The binder covers a mostly helical surface on a Death-on-curing family protein from Pseudomonadota. Leucine and alanine side chains give this surface an oily character, and aspartates lie among and around them. The starting minibinder, 77 residues long, meets it mainly through its second helix, with further contacts from the loop at its C-terminal end.

Target sequence: MSTPLDIDAVVLINEALTGNRCSEERKQRVGGCLSSYSYYDTVREQITSIVVSLLKGHFFQDGNKRTALAIYLDLCQNNGIKFLSDQDRLGDVLIDIAANQRGITENTRLLFPD

Starting binder sequence: MSLEELIKKYGKNFTKEEVKIREKALKALLNPVNFKGFPEDEEILKELVARVLKGDRKEKDIYDEFKKIYGKEYFKN

The two are predicted to dock like this:
Amino acid sequence: MSTPLDIDAVVLINEALTGNRCSEERKQRVGGCLSSYSYYDTVREQITSIVVSLLKGHFFQDGNKRTALAIYLDLCQNNGIKFLSDQDRLGDVLIDIAANQRGITENTRLLFPD
Amino acid sequence: MSLEELIKKYGKNFTKEEVKIREKALKALLNPVNFKGFPEDEEILKELVARVLKGDRKEKDIYDEFKKIYGKEYFKN
């Protein structure tokens, strides 16, 4: 991605959505767990990797899906990527990704069907 | 409002990087999908964020106002 993932922004978004303060230990764990997205070659795969990690990684006590949604939208907007704009469909896709074991290619097709 | 304008207007209480982080969070929260036909609520939240950056408000106020505006529980954990 031309704009790197900002871990402090991820934590701030979760804090804003939930009203819960994140400890420094949790911030460090989130940062460590989200560092591997650059392994993938495409921006869409990189965004997908981050979103899937937020959905499945249990990084936060609360608001993991809402945080993943906000980060998906932020990353798409910042990188000029068209996002899945039907809010109801996007919600269902995120729930489905969280509930199932899939690879990056299949999850990327779900988040970027075009 | 650009990041530079936010830094010039409100950045006295935050470093340049801290303002940038908060602007990114604001952009994510203010995505039009979240405000389905209520653009005036977006302007209220923008003003609240500007006041937090200036030091007139606490970050908790962003949380409380966003919950009041956003309303939907579609994506609760």

All structures and binding changes described here are a computational model's predictions, not experimental observations. Each mutant is built on the best design so far and compared with it, and changes are always to the binder.

## Mutant 1: I21V+L53F+K60I

The affinity of I21V+L53F+K60I for the target is estimated to be higher than that of the starting design. On the binder's helix 2, the smaller V21 keeps isoleucine's contacts with target D8 and A9 and adds L12. Positions 53 (helix 3) and 60 (a loop) make no lasting target contact before or after. The pose shifts, and binder K24 gains a salt bridge to target D6. No single change can be credited, and all three are carried forward.

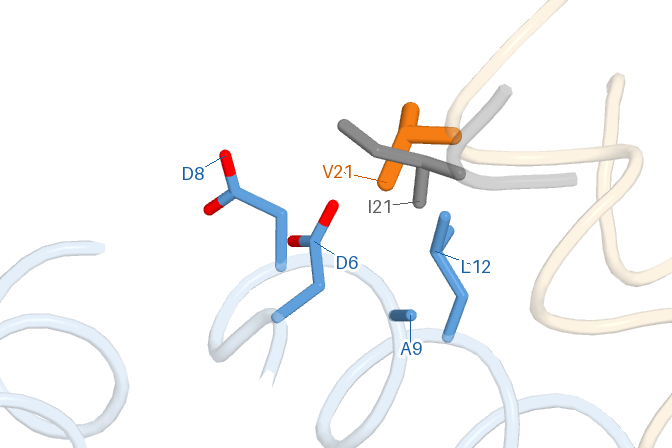
I21V beside target D6, D8, A9 and L12, with the old side chain gray, the new one orange and target residues blue. Only one of the repeated predictions is pictured each time, with dashes for its possible hydrogen bonds; only those that persist from model to model count as bonds in the text.

## Mutant 2: I7A+N31E+K58E

Under I7A+N31E+K58E, the interface is predicted to become far weaker, with no reliable placement of the binder. Of the original residues, only N31 on helix 2 holds the target steadily, through a hydrogen bond to Q77. That makes N31E a suspect, though trimming I7 in helix 1 or reversing the charge of loop residue K58 could act indirectly. The mutant is dropped.

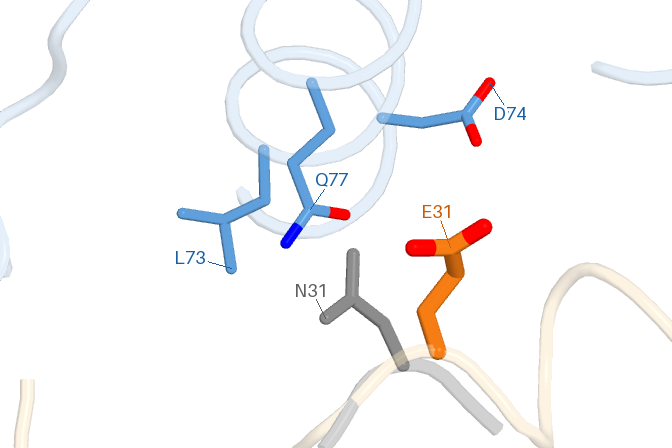
N31E laid onto the earlier pose, near target L73, D74 and Q77.

## Mutant 3: N31E

For N31E alone, predicted binding deteriorates sharply, and the pose is again uncertain. This change is therefore enough to cause the loss in the present design. Glutamate cannot donate a side-chain hydrogen bond as asparagine can, and it brings negative charge near target D74. Either might unsettle a lightly anchored binder, and N31 stays.

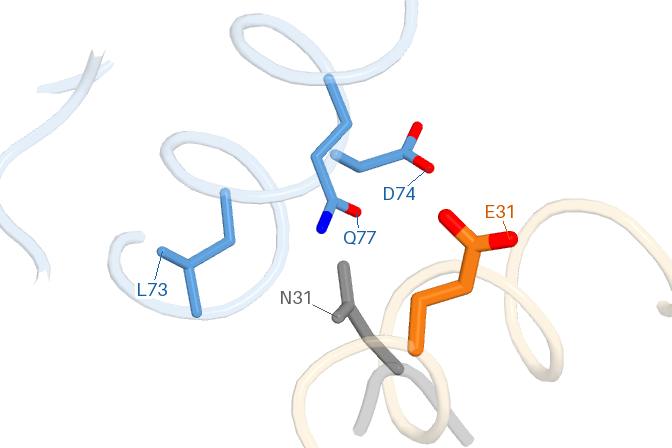
N31E overlaid on the earlier pose, with target L73, D74 and Q77.

## Mutant 4: I69M+Y70F+F75Y

Modelled binding after I69M+Y70F+F75Y is on par with that of the best design so far. On helix 4, M69 only grazes target Q87, which isoleucine rested against, while F70 keeps tyrosine's contact with target L69. In the end loop, Y75 retains the backbone hydrogen bond and packing with target R66 but loses L69. These conservative changes seem to matter little and are not kept.

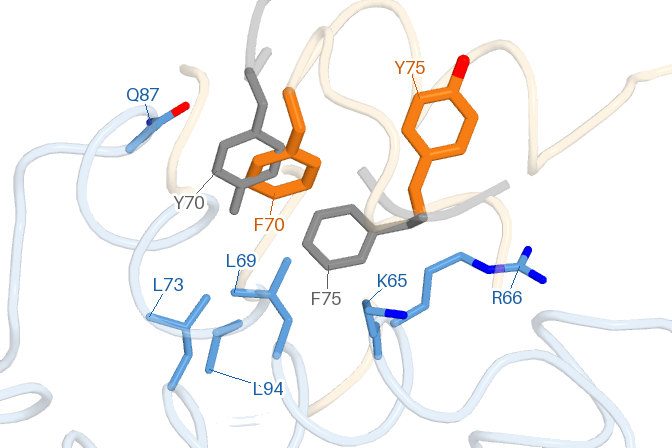
Y70F and F75Y with target residues including R66, L69 and Q87.

## Mutant 5: A25G+N34R+Y74Q

The affinity of A25G+N34R+Y74Q is estimated to be close to that of the best design so far. On helix 2, losing the methyl group at 25 gives up target L12, leaving faint contacts with A9 and I13, and R34 loses asparagine's slight touch on L69, A70 and L73. Loop residue Q74 keeps target I95 but not G91. Meanwhile binder F35 gains target F83 and S85, and binder F75 gains G91, perhaps offsetting the losses. Nothing is carried forward.

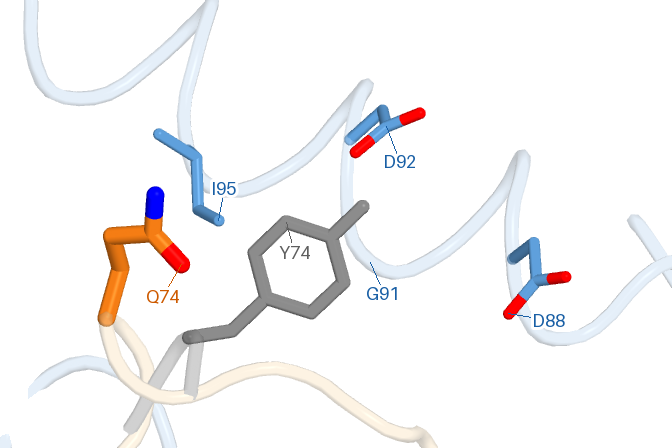
Y74Q near target D88, G91, D92 and I95.

## Mutant 6: K24L+K27Y+K72R

Under K24L+K27Y+K72R, the interface is expected to become much weaker, and no convincing complex emerges. Binder K24 lies against target D6 and forms a salt bridge with it, which leucine cannot do. K27, also on helix 2, and loop residue K72 have no steady target contact to lose. The missing salt bridge is a plausible but unisolated cause, and the mutant is set aside.

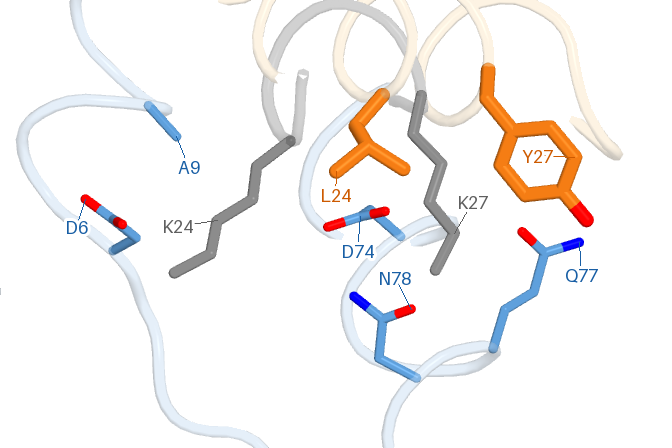
K24L and K27Y laid onto the earlier pose, near target D6, A9, D74, Q77 and N78.

## Mutant 7: A28V+K72R+Y74R

For A28V+K72R+Y74R, predicted binding stays about the same. On helix 2, V28 keeps alanine's contacts with target I13 and D74 and also reaches A70, so there appears to be room for a slightly larger side chain. R72 brushes target D88 and D92. R74 forms salt bridges with both, giving up tyrosine's packing on G91 and I95, which binder F75 takes over. Exposed salt bridges often repay little more than the cost of displacing water, which may explain the tie. These changes are not adopted.

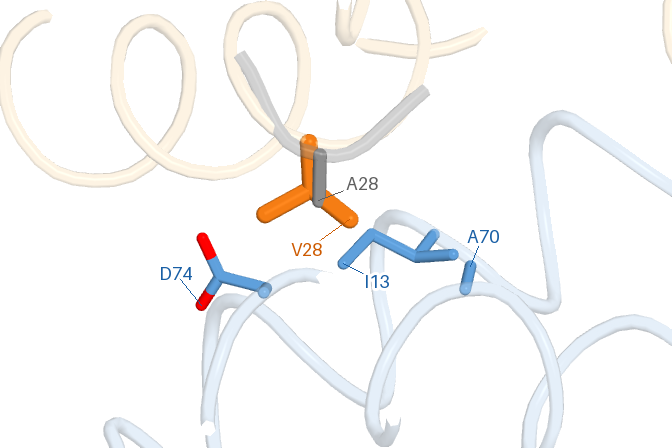
A28V among target I13, A70 and D74.

## Mutant 8: L29F+K54R+I62R

Computed binding after L29F+K54R+I62R is far worse than that of the best design so far, with no dependable pose. Binder L29 on helix 2 nestles against target I13 and L17, where a rigid ring may fit poorly. I62 on helix 4 lightly touches the same L17, an unpromising neighbor for a charge. K54 on helix 3 has a backbone hydrogen bond with target R21, which arginine could in principle keep. The causes cannot be separated, and all three changes are discarded.

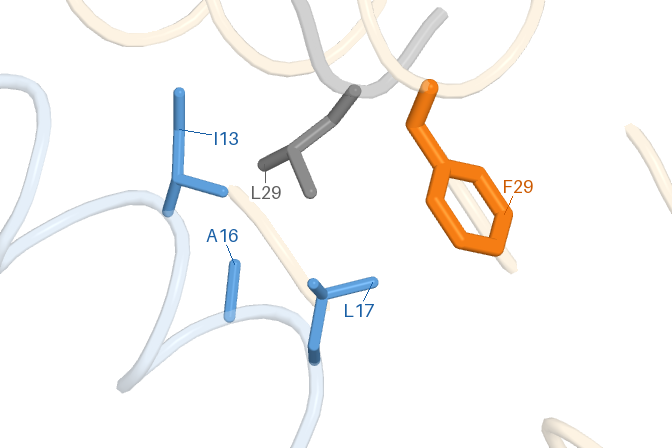
L29F beside target I13, A16 and L17.

## Mutant 9: K24I

The affinity of K24I is estimated to be far lower than that of the best design so far, and the binder's position becomes unclear. Like leucine in mutant 6, isoleucine offers only hydrocarbon to target D6. With the change now isolated, the likely reading is that this pose depends on lysine's salt bridge. K24 is retained.

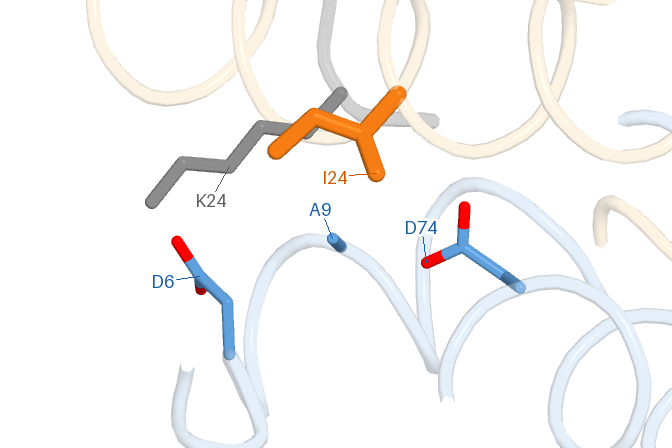
K24I overlaid on the earlier pose, with target D6, A9 and D74.

## Mutant 10: R22F+A28S+L48Y

Under R22F+A28S+L48Y, the modelled interface becomes much weaker, and the docking is unreliable. Each change replaces a packing residue: R22 on helix 2 against target L12, A28 against I13 and D74, and L48 on helix 3 against A16. Serine may be too polar beside I13, or the rings too bulky, but this mutant cannot say which. It is not kept.

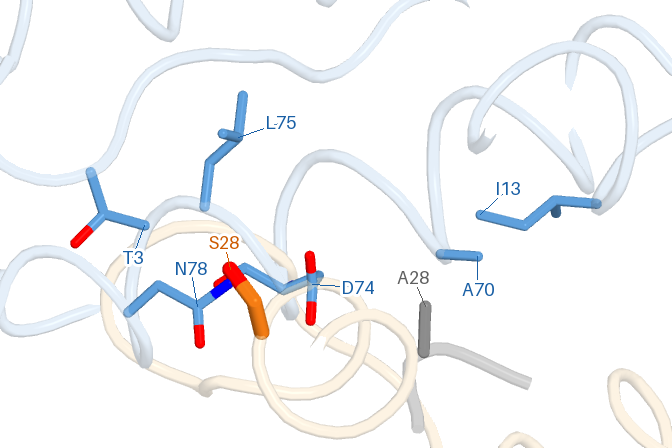
A28S laid onto the earlier pose, near target I13, A70, D74 and N78.

## Mutant 11: R22E+D56V+N77K

For R22E+D56V+N77K, predicted binding deteriorates greatly, leaving no well-defined pose. Loop residue D56 only skims target R21, and N77 skims D62 and G63, whereas R22 packs against target L12. Glutamate is shorter than arginine and adds negative charge near a helix already bearing target D8 and E15. That could contribute, but the other changes may too. The mutant is dropped.

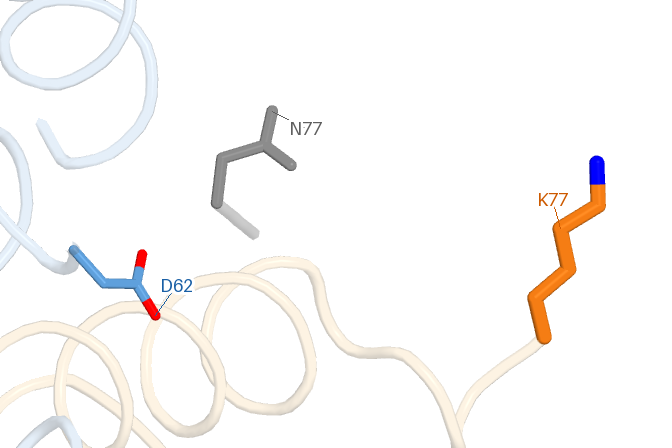
N77K overlaid on the earlier pose, beside target D62.

## Mutant 12: R22I+N34S+R51Q

Expected binding after R22I+N34S+R51Q is far worse than that of the best design so far, and the binder cannot be placed with confidence. R51 on helix 3 hydrogen-bonds to the backbone of target A16 and packs against A16 and G19, a reach that glutamine may lack. N34 has only glancing contacts to lose. R22, which rests on target L12, has now been replaced in three poorly performing mutants, though never alone. None of these changes is kept.

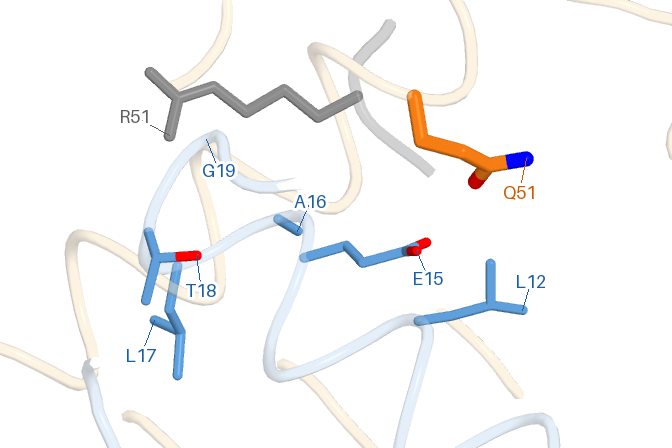
R51Q laid onto the earlier pose, near target E15, A16, L17 and G19.

## Mutant 13: P32Y

The affinity of P32Y is estimated to be far higher than that of the best design so far. Proline at this helix 2 position makes no steady target contact, whereas tyrosine packs against target L17, R66, L69 and A70. Its broad ring probably fills unused space among nonpolar side chains and the arginine's hydrocarbon stem, and removing proline may also ease the helix. The pose shifts, and binder A25 gains target A9, L29 gains A16, and F35 gains L69. P32Y is carried forward.

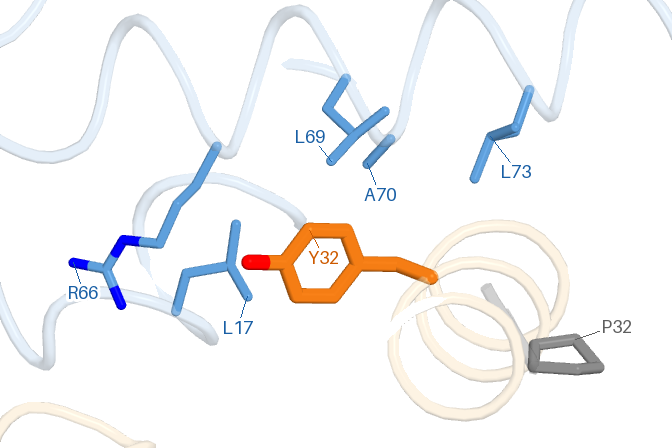
P32Y among target L17, R66, L69, A70 and L73, with the old binder laid onto the new pose.

## Mutant 14: N31E

Under N31E, now made alongside Y32, the interface is predicted to become neither stronger nor weaker. The hydrogen bond to target Q77 is lost, and glutamate leans on L73 instead. The contrast with mutant 3 suggests that Y32 anchors the binder well enough to make that bond dispensable. A change's effect can depend on the design around it. With no gain, N31 stays.

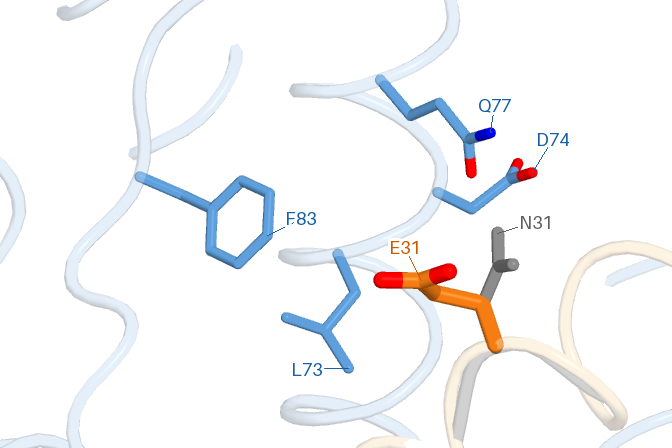
N31E beside target L73, D74, Q77 and F83.

## Mutant 15: A25K+Y32L+R51I

For A25K+Y32L+R51I, computed binding deteriorates severely, and no trustworthy pose remains. Lysine puts a long, charged chain where A25 fits against target A9 and L12. Leucine offers less surface than Y32 to target L17, R66, L69 and A70. Isoleucine cannot supply R51's hydrogen bond to the A16 backbone. Any of these could be responsible, and the mutant is set aside.

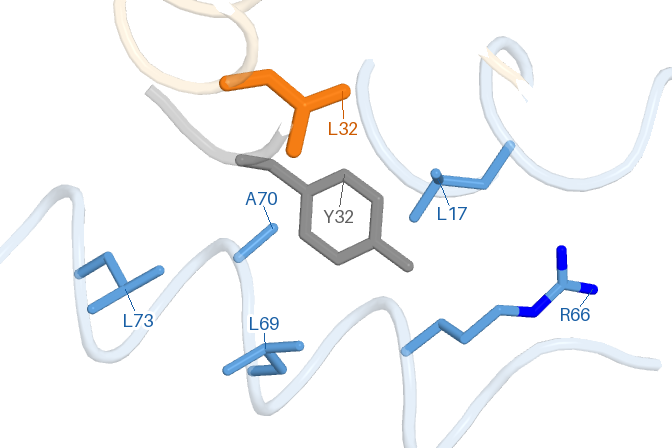
Y32L among target L17, R66, L69, A70 and L73.

## Mutant 16: F35Q+K36P+E59D

Predicted binding after F35Q+K36P+E59D is much worse than that of the best design so far. On helix 2, F35 spreads over target L69, L73, S85, Q87 and L90 and has a backbone hydrogen bond with Q87, while Q35 keeps only L73. P36 loses lysine's hydrogen bond and packing with Q87, and loop residue D59 loses a faint touch on G19. Binder A25 and L29 also let go of target A9 and A16, while L48 and R51 gain contacts around A16, L17 and G19. The losses at 35 and 36 are the likeliest cause, though their shares are unknown. The changes are discarded.

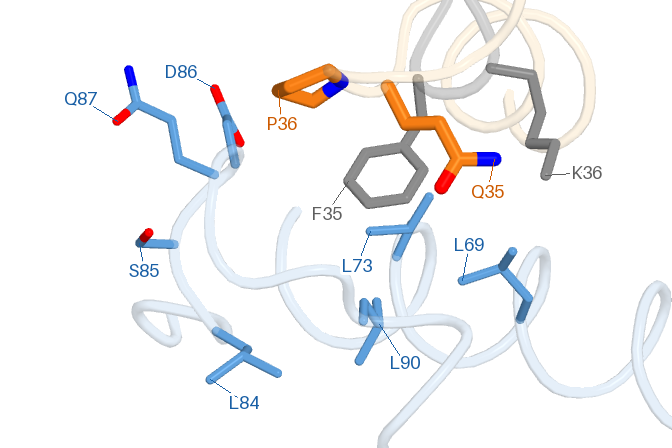
F35Q and K36P with target residues including L69, L73, S85, Q87 and L90.

## Mutant 17: Y32D

The affinity of Y32D is estimated to be far lower than that of the best design so far, with no settled pose. Although target R66 offers a positive charge, a short carboxylate would have to shed water among L17, L69 and A70 without replacing the ring's packing. This site appears to reward broad nonpolar contact over charge, and Y32 stays.

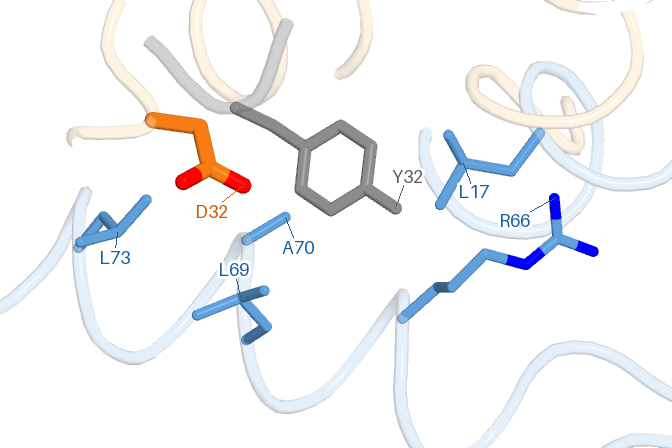
Y32D laid onto the earlier pose, among target L17, R66, L69, A70 and L73.

## What this target wants from a binder

The best design overall is mutant 13, which carries I21V+P32Y+L53F+K60I. It has a confidently modelled interface and is predicted to bind far better than the starting design.

Final binder sequence: MSLEELIKKYGKNFTKEEVKVREKALKALLNYVNFKGFPEDEEILKELVARVFKGDRKEIDIYDEFKKIYGKEYFKN

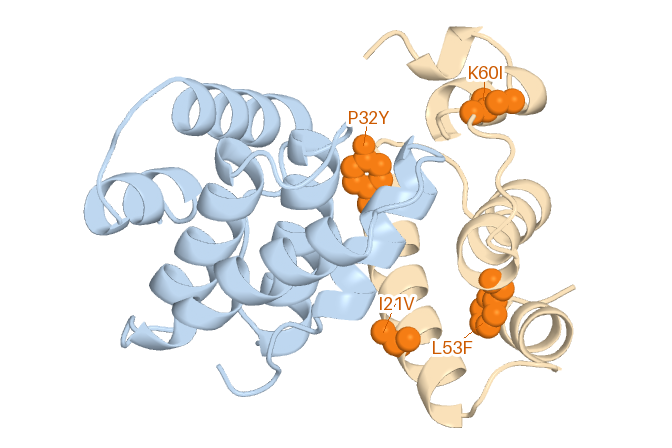
The final complex, with the target pale blue, the binder pale orange and side chains that differ from the start shown as orange spheres.

The predictions favor a binder whose helix 2 carries the interface. The clearest preference is for a large aromatic side chain at 32, where tyrosine covers target L17, R66, L69 and A70. F35 extends this packing to target L73 and L90, and K36 bonds to Q87, although those two were only tested together. Compact nonpolar residues at 21, 25, 28 and 29 follow the target helix running from A9 to L17, with apparent room for glycine at 25 or valine at 28.

Around this core, the predictions favor lysine at 24 to pair with target D6. More tentatively, they favor keeping R22 against target L12 and R51 at the A16 backbone. The final model also has binder K27 bonded to target N78, D61 paired with R66 despite the nearby like charge of D62, and I62 joined to L17 by a backbone hydrogen bond. Changes tried at binder positions 69 to 75 bring no predicted gain.

The predictions argue against aspartate at 32, a purely hydrophobic side chain at 24, and giving up F35 and K36 together. Glutamate at 31 is tolerated with Y32 in place, but is best avoided without it.